This site on PurS, a subunit of phosphoribosylformylglycinamidine synthase from the Terrabacteria group, asks a binder to cover a surface that is both acidic and partly nonpolar. Carboxylates on a helix and a neighboring strand are costly to strip of water, yet hydrophobic side chains lie among them and an arginine sits in a nearby loop. The binder was a nanobody, numbered here sequentially along its chain. All structures and outcomes below are predictions from a structural model, plausible but never checked by measurement.

Target sequence: MEETFSVRVDVMLRQEINDPQGLAIANGLRELGYHEVSKVRAGKRIDLQLRAENAEDAITKADSMASSLLANLVIEDYSITLI

Starting nanobody: QVQLVESGGGPVEAGGSLRLSCAASGRTSSIYVMAWFRQAPGKEREFLSVLFWKTGYTSIADSVKGRFTMSRDPAKITVYLQMNGLKPEDTAVYYCAAQQGNKVYSLKRAREYDDWGQGTQVTVSS

A model of the two together, with the target as the first chain:
């Protein structure tokens, strides 16, 4: 019997990869007077619902989706959370 | 830190079977998943299977589904890989790995695993 699970996939550039969006945000915050900012990293949060037999099955399916489509594994890492 | 020790490898004839063991010790209370990977000469580590420690739920890679199964003994803090119908292509070093419960869920990516054993050699002769 399958149930519906809500899953969060967080996708971030790997730390060694330059993050132009993070840099632009950091510069913008400093222009606004937030000079305490030293580093900003930005990513994607993807919330989705899927049918699965149980929590572990849902995580396993989401892992396949992330590795196939949601993340570019050459430059990104991801994590999966049930919500 | 978790220490992982694999055993049970060795030579085997094609069509044969082996059961690998991986005993965990150290800070084992935070283990989230344990996994088996293998690495043939000149290749990257290949994901084979994962086991969710709390429930024993397992997922097996398509390439070995039907031949390999993963299981656990919670009392010994040990996971097993039962390998049946072995082929020369299964020749590799087999590694046990673990992710902690406060880590990211990238189940099939070797780089996401925090703790690794030293590996055990499996050699399948034709």
């Amino acid at each position: 019997m399958e149930e519906t699970f809500s899953v969060r996939v967080d996708v971030m550039l790997r730390q060694e990869i330059n993050d132009p969006q993070g840099l632009a945000i950091a510069n913008g915050l400093r222009e606004l007077g937030y000079h305490e900012v030293s580093k900003v990293r930005a990513g994607k949060r993807i919330d989705l619902q899927l049918r699965a037999e149980n929590a572990e099955d849902a995580i396993t399916k989401a892992d396949s989706m992330a590795s196939s489509l949601l993340a570019n594994l050459v430059i990104e890492d991801y994590s999966i959370t049930l919500i | 830190q978790v220490q992982l020790v694999e055993s049970g490898g060795g030579p085997v004839e094609a069509g044969g079977s082996l059961r690998l063991s991986c005993a965990a010790s150290g800070r084992t209370s935070s283990i989230y998943v344990m996994a088996w990977f293998r690495q043939a000469p000149g290749k990257e580590r290949e994901f084979l299977s994962v086991l969710f420690w709390k429930t024993g739920y397992t997922s097996i890679a398509d390439s070995v589904k039907g031949r390999f199964t993963m299981s656990r003994d919670p009392a010994k803090i040990t996971v097993y890989l039962q390998m049946n119908g072995l082929k020369p292509e299964d020749t590799a070093v087999y590694y046990c790995a673990a992710q902690q419960g406060n880590k990211v869920y990238s189940l099939k990516r070797a780089r996401e695993y925090d703790d690794w054993g030293q590996g055990t050699q499996v050699t399948v002769s034709s």

At the start, CDR2 lay against the target helix around E56, while CDR3 reached from target D63 and S64 across to D77, Y78 and R14. Each variant was built on the best design so far, called the reference, and compared with it.

## Variant 1: F52Y and Y57N

Both mutations were in CDR2. Binder F52 had rested against target E56 and I59, while Y57 had covered target N54, E56 and D57 and hydrogen-bonded to D57. The variant ranked lower than the starting design. It could not be placed reliably, so its contacts were unknown. Losing the broad ring at 57 or adding a hydroxyl near target I59 could each have been responsible.

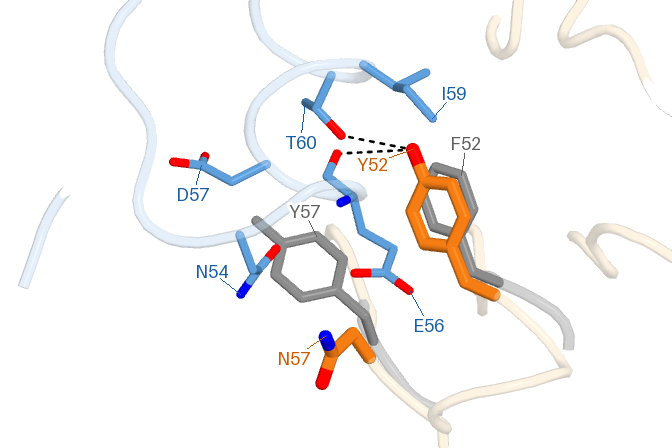
F52Y and Y57N beside target N54, E56, D57, I59 and T60, with old side chains in gray, new ones in orange and target residues in blue. Here and below, any dashes link polar atoms that lie close in one sampled model; a bond that most other predictions lack is treated as absent in the text.

## Variant 2: F52D and K108Y

Here aspartate replaced the F52 ring that lay on target E56 and I59, and tyrosine replaced K108, a CDR3 residue hydrogen-bonded to target S64. The pair was predicted to impair binding, and no dependable binding mode emerged. Together they added a negative charge and removed a positive one, probably a poor trade against an acidic helix.

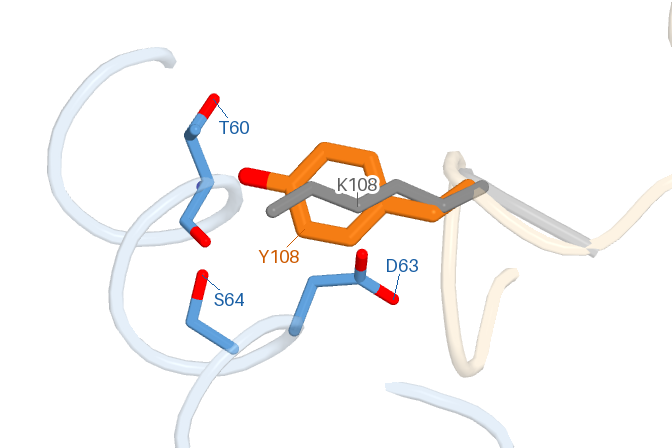
K108Y near target T60, D63 and S64, with the variant superimposed on the earlier design's pose.

## Variant 3: F52D

This variant changed only F52, the binder's contact with target E56 and I59. It underperformed in silico, with an uncertain position on the target. The aspartate was therefore enough to do harm without K108Y. It likely gave up nonpolar contact with I59 while bringing a carboxylate close to that of E56.

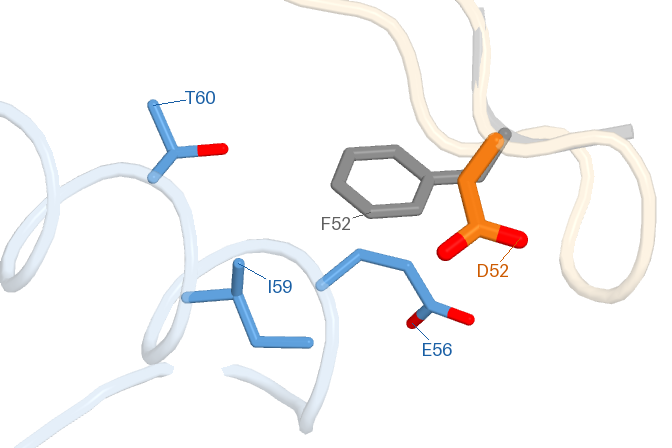
F52D near target E56, I59 and T60, with the variant overlaid on the earlier design's pose.

## Variant 4: Y105L

In CDR3, Y105 had only grazed Y78 and S79 of the target strand. With leucine there, predicted affinity was essentially unchanged, and the mutation was not kept. L105 brushed the same residues and target D63, while binder K103 gained contact with target S79 and binder V104 with target I80. The tyrosine ring apparently contributed little, or the new contacts offset its loss.

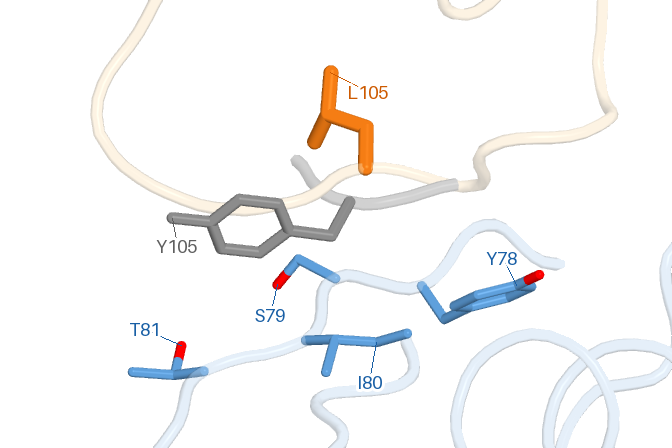
Y105L alongside target Y78, S79, I80 and T81.

## Variant 5: S106P

Binder S106, the next residue in CDR3, had leaned on target Y78. The proline variant outperformed the starting design in silico and became the reference. P106 touched the same tyrosine and found no new partner. Proline restricts the backbone, so it may have held the loop in a suitable shape, and its nonpolar ring is also a natural match for an aromatic side chain.

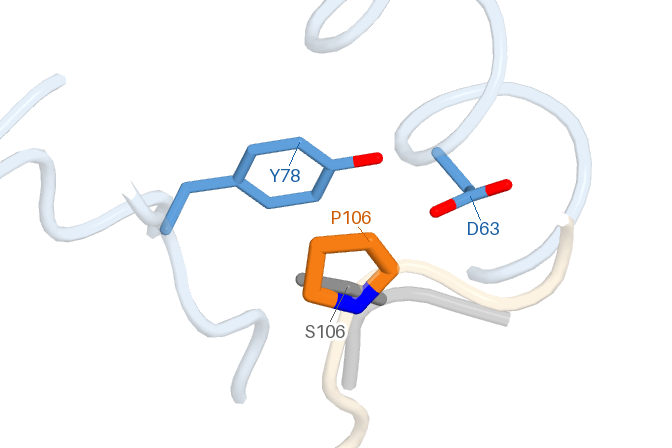
S106P with target D63 and Y78.

## Variant 6: P106F and L107Y

Aromatic residues replaced P106, which sat against target Y78, and L107, which lay on target D63 and hydrogen-bonded to it through the backbone. Predicted affinity decreased sharply, and the model settled on no trustworthy arrangement. Adjacent bulky rings may have crowded this stretch of CDR3, although the loss of proline's constraint could also have mattered.

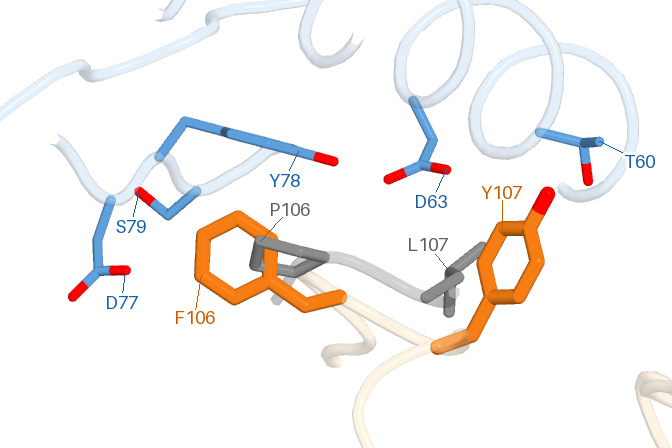
P106F and L107Y among target T60, D63, D77, Y78 and S79.

## Variant 7: Y57H and P106G

Histidine replaced binder Y57, which spanned target N54, E56 and D57, and glycine replaced P106 beside target Y78. This combination ranked below the reference and gave no reliable picture of the interface. Histidine has less reach than tyrosine, while glycine loosens the backbone and offers Y78 no side chain. Either could explain the result.

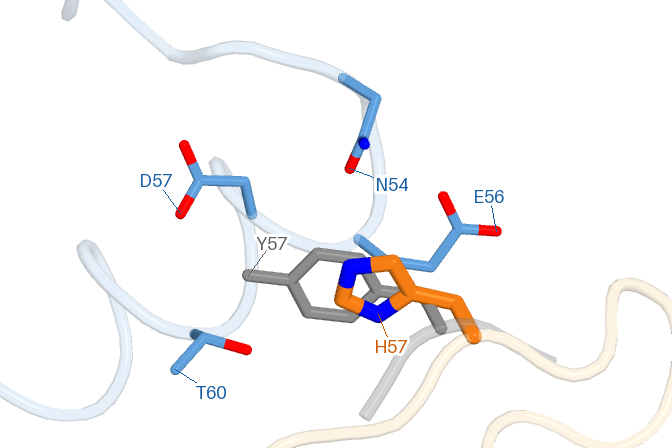
Y57H facing target N54, E56, D57 and T60.

## Variant 8: L107R

Binder L107, in contact with target D63 and bonded to it through the backbone, became arginine. The change was predicted to impair binding severely, and the nanobody's placement became uncertain. A nearby aspartate was evidently not enough to make a positive charge useful. Arginine has the same backbone groups, so leucine's size and nonpolar shape probably helped seat this part of the loop.

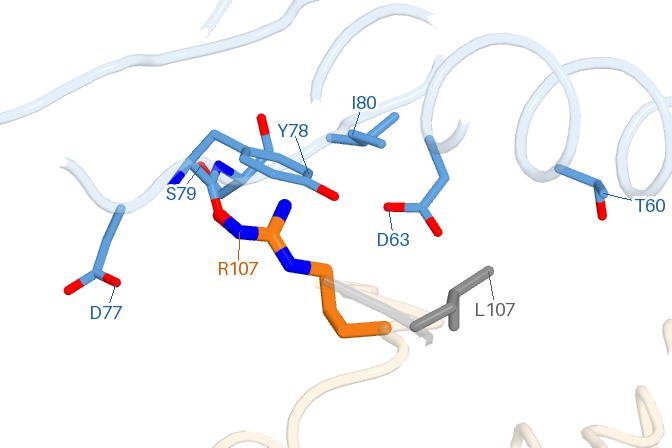
L107R surrounded by target T60, D63, D77, Y78, S79 and I80.

## Variant 9: S29D and R111N

S29 in CDR1 had no persistent contact with the target. R111 in CDR3 had formed a salt bridge with target D77 at the start, but in the current reference its only notable feature was its closeness to the like-charged target R14. The variant ranked higher, and both mutations were carried forward. Neither D29 nor N111 engaged the target consistently. Relief of repulsion from R14 was a plausible cause, but a contribution from S29D could not be excluded.

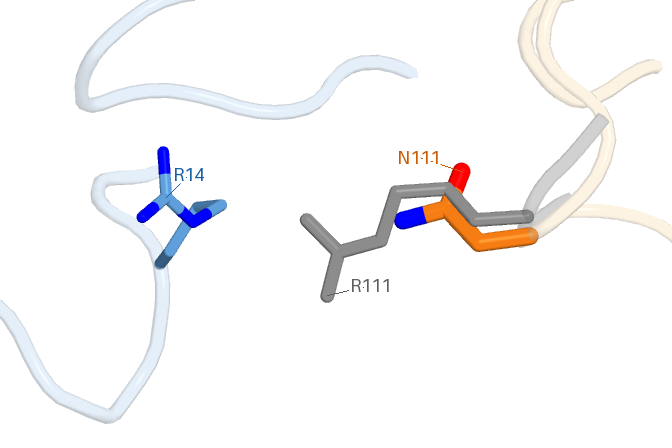
R111N next to target R14.

## Variant 10: S59R and L107T

Binder S59 in CDR2 had lightly touched target T60, and L107 had made its side-chain and backbone contacts with target D63. With arginine and threonine in their places, the variant underperformed badly in silico and could not be positioned with confidence. The shorter, more polar threonine may have failed to fill leucine's space, though the large arginine at 59 might have interfered as well.

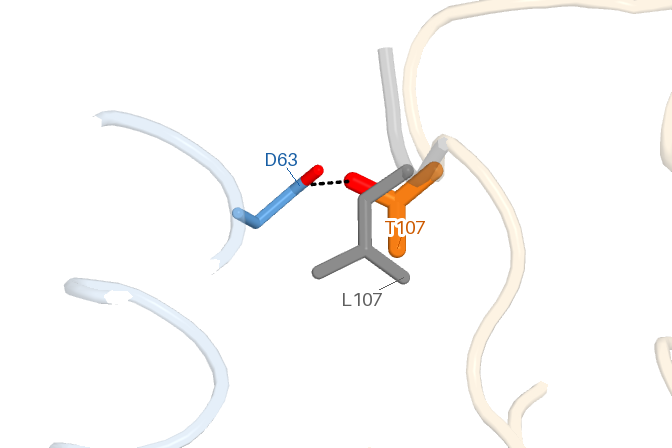
L107T beside target D63.

## Variant 11: P106V

Valine alone replaced P106, the binder residue lying against target Y78. Predicted affinity fell steeply. Yet V106 still touched Y78 and also reached target L73, and binder R109 regained a salt bridge with target D77. These contacts did not explain the loss. The result suggested that proline's value lay more in its backbone geometry than in simply being nonpolar.

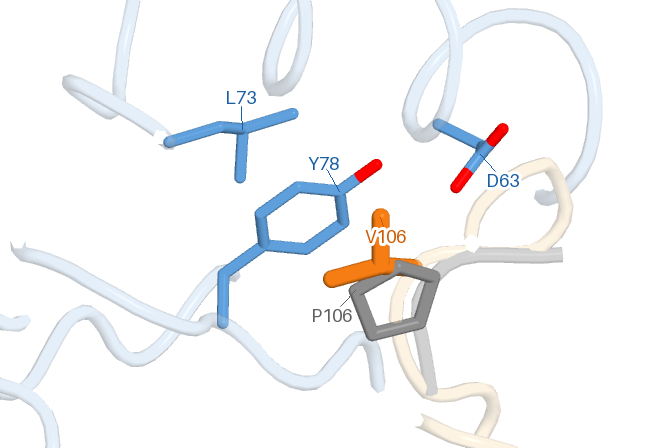
P106V with target D63, L73 and Y78.

## Variant 12: F52G and Y57N

In CDR2, glycine replaced F52, which covered target E56 and I59, and asparagine replaced Y57, which covered target N54, E56 and D57. The variant ranked far lower than the reference, with no credible binding mode. Removing both rings probably stripped away much of the surface that CDR2 presented to the helix, but their separate shares were unknown.

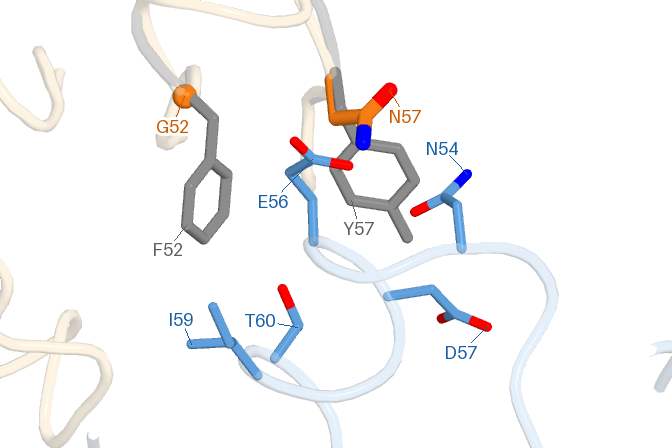
Y57N and F52G near target N54, E56, D57, I59 and T60, with the variant placed on the earlier design's pose.

## Variant 13: E112L

Binder E112 in CDR3 had sat close to target D77, one negative charge beside another. Changing it to leucine was predicted to impair binding greatly. L112 made no lasting contact with the target, although binder R109 formed a salt bridge with D77. Removing a repulsion would ordinarily help, and the contacts left the outcome unexplained. One possibility was that, with asparagine at 111, nothing held the leucine against the target.

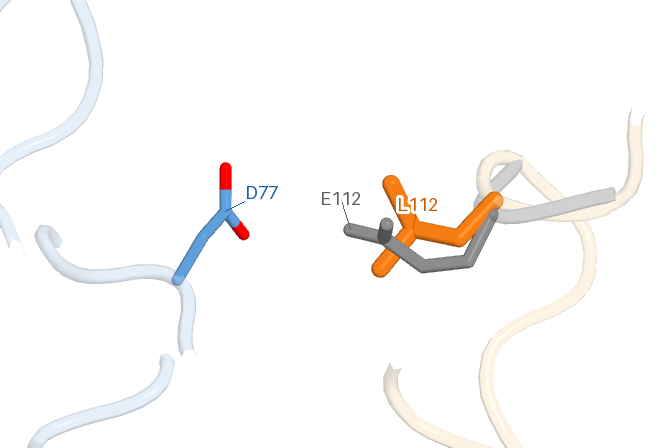
E112L near target D77.

## Variant 14: N111R and E112L

This variant restored arginine at 111, where asparagine had no stable target contact, and again put leucine in place of E112 near target D77. It outperformed the reference in silico and took its place. R111 formed a salt bridge with D77 and lay against target R14 despite their shared charge, while L112 now rested on D77.

Only residue 111 distinguished this design from variant 13, so the value of leucine depended on its neighbor. Arginine probably anchored the segment and gave D77 a charged partner as leucine covered it. Removing the glutamate may in turn have made that salt bridge easier to form.

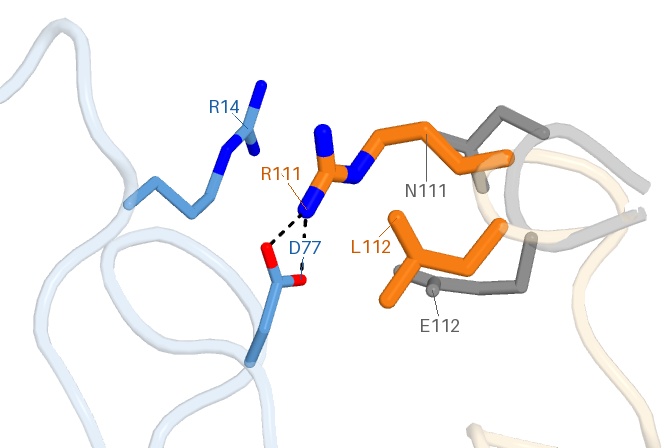
N111R and E112L with target R14 and D77.

## Variant 15: Y57E and L112I

Glutamate replaced binder Y57, the hydrogen-bond partner of target D57 that also touched N54 and E56, and isoleucine replaced L112 on target D77. Predicted affinity dropped substantially, and the model offered no dependable complex. A carboxylate facing E56 and D57 was the more obvious suspect, but isoleucine branches closer to the backbone than leucine and might also have fitted poorly.

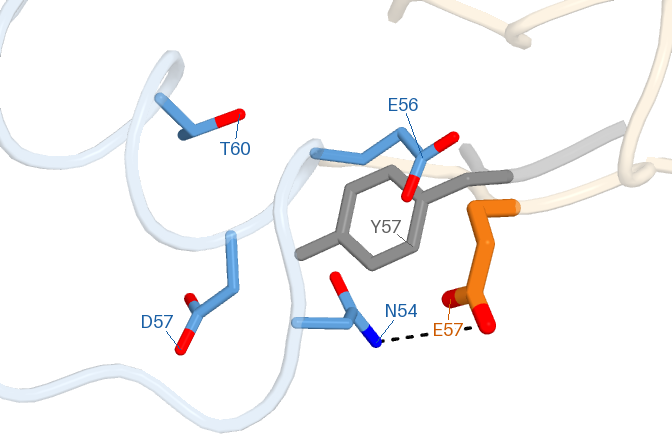
Y57E facing target N54, E56, D57 and T60.

## Variant 16: R111E

This mutation reversed the charge of binder R111, which had paired with target D77 while lying against target R14. The variant ranked much lower, and its placement was unresolved. Glutamate might have complemented R14, but it could not keep the salt bridge and would likely repel D77. With leucine at 112, matching D77 appeared to matter more than avoiding R14.

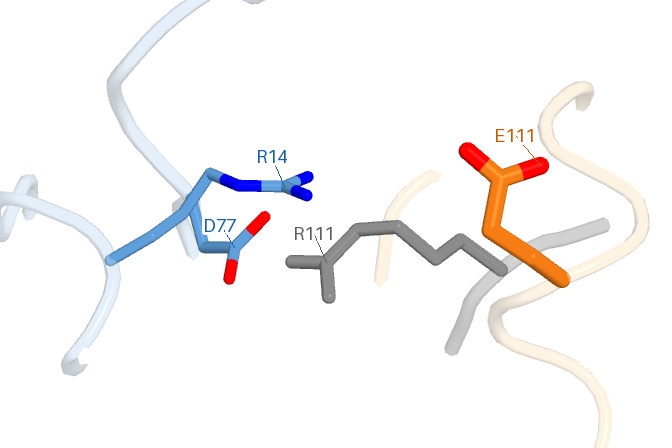
R111E near target R14 and D77.

## Variant 17: D114K

D114, near the end of CDR3, had no regular contact with the target. Lysine there was predicted to improve binding, and the variant became the reference. K114 made no steady contact either, so the gain had no direct structural explanation. A more positive binder may have suited the acidic site at longer range, or the mutation may have influenced the loop's shape.

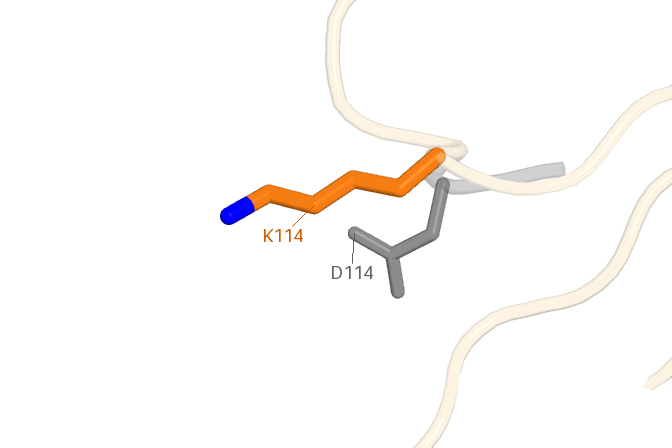
D114K, with no target residue close enough to be drawn.

## The final design and what the site favors

Variant 17 was the best design overall and ranked far higher than the start, with a confidently modelled interface. It carried S29D, S106P, E112L and D114K, with residue 111 back to its original arginine.

Final nanobody: QVQLVESGGGPVEAGGSLRLSCAASGRTDSIYVMAWFRQAPGKEREFLSVLFWKTGYTSIADSVKGRFTMSRDPAKITVYLQMNGLKPEDTAVYYCAAQQGNKVYPLKRARLYKDWGQGTQVTVSS

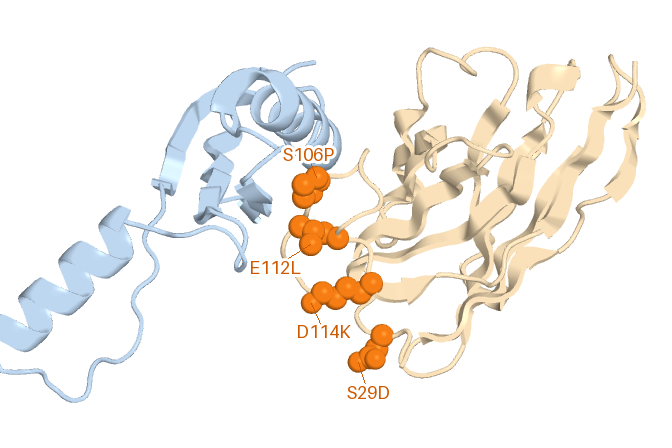
The whole final complex, with the target in pale blue, the binder in pale orange and side chains that differ from the start as orange spheres.

On the target helix, the predictions favored keeping the CDR2 aromatics: F52 against E56 and I59, and Y57 across N54, E56 and D57 with a hydrogen bond to D57. Binder T55 also hydrogen-bonded to E56. Every variant that altered either ring ranked lower, although only F52D was tested alone.

Along the target strand, the predictions favored a constrained CDR3, with proline at 106 against Y78 and leucine at 107 on the adjacent helix residue D63. Position 105, beside target S79, tolerated leucine as well as tyrosine. In the final model, binder V104 touched target I59 and made a backbone hydrogen bond with I80, K103 met S79, and R109 met L73, though none of these three binder residues was mutated.

At target D77, the predictions favored arginine at 111 together with leucine at 112, even with target R14 close by, and they preferred lysine to aspartate at the more distant position 114. They argued against acidic residues at 52 and 111, and probably at 57, as well as valine at 106, arginine at 107, and leucine at 112 without its arginine neighbor.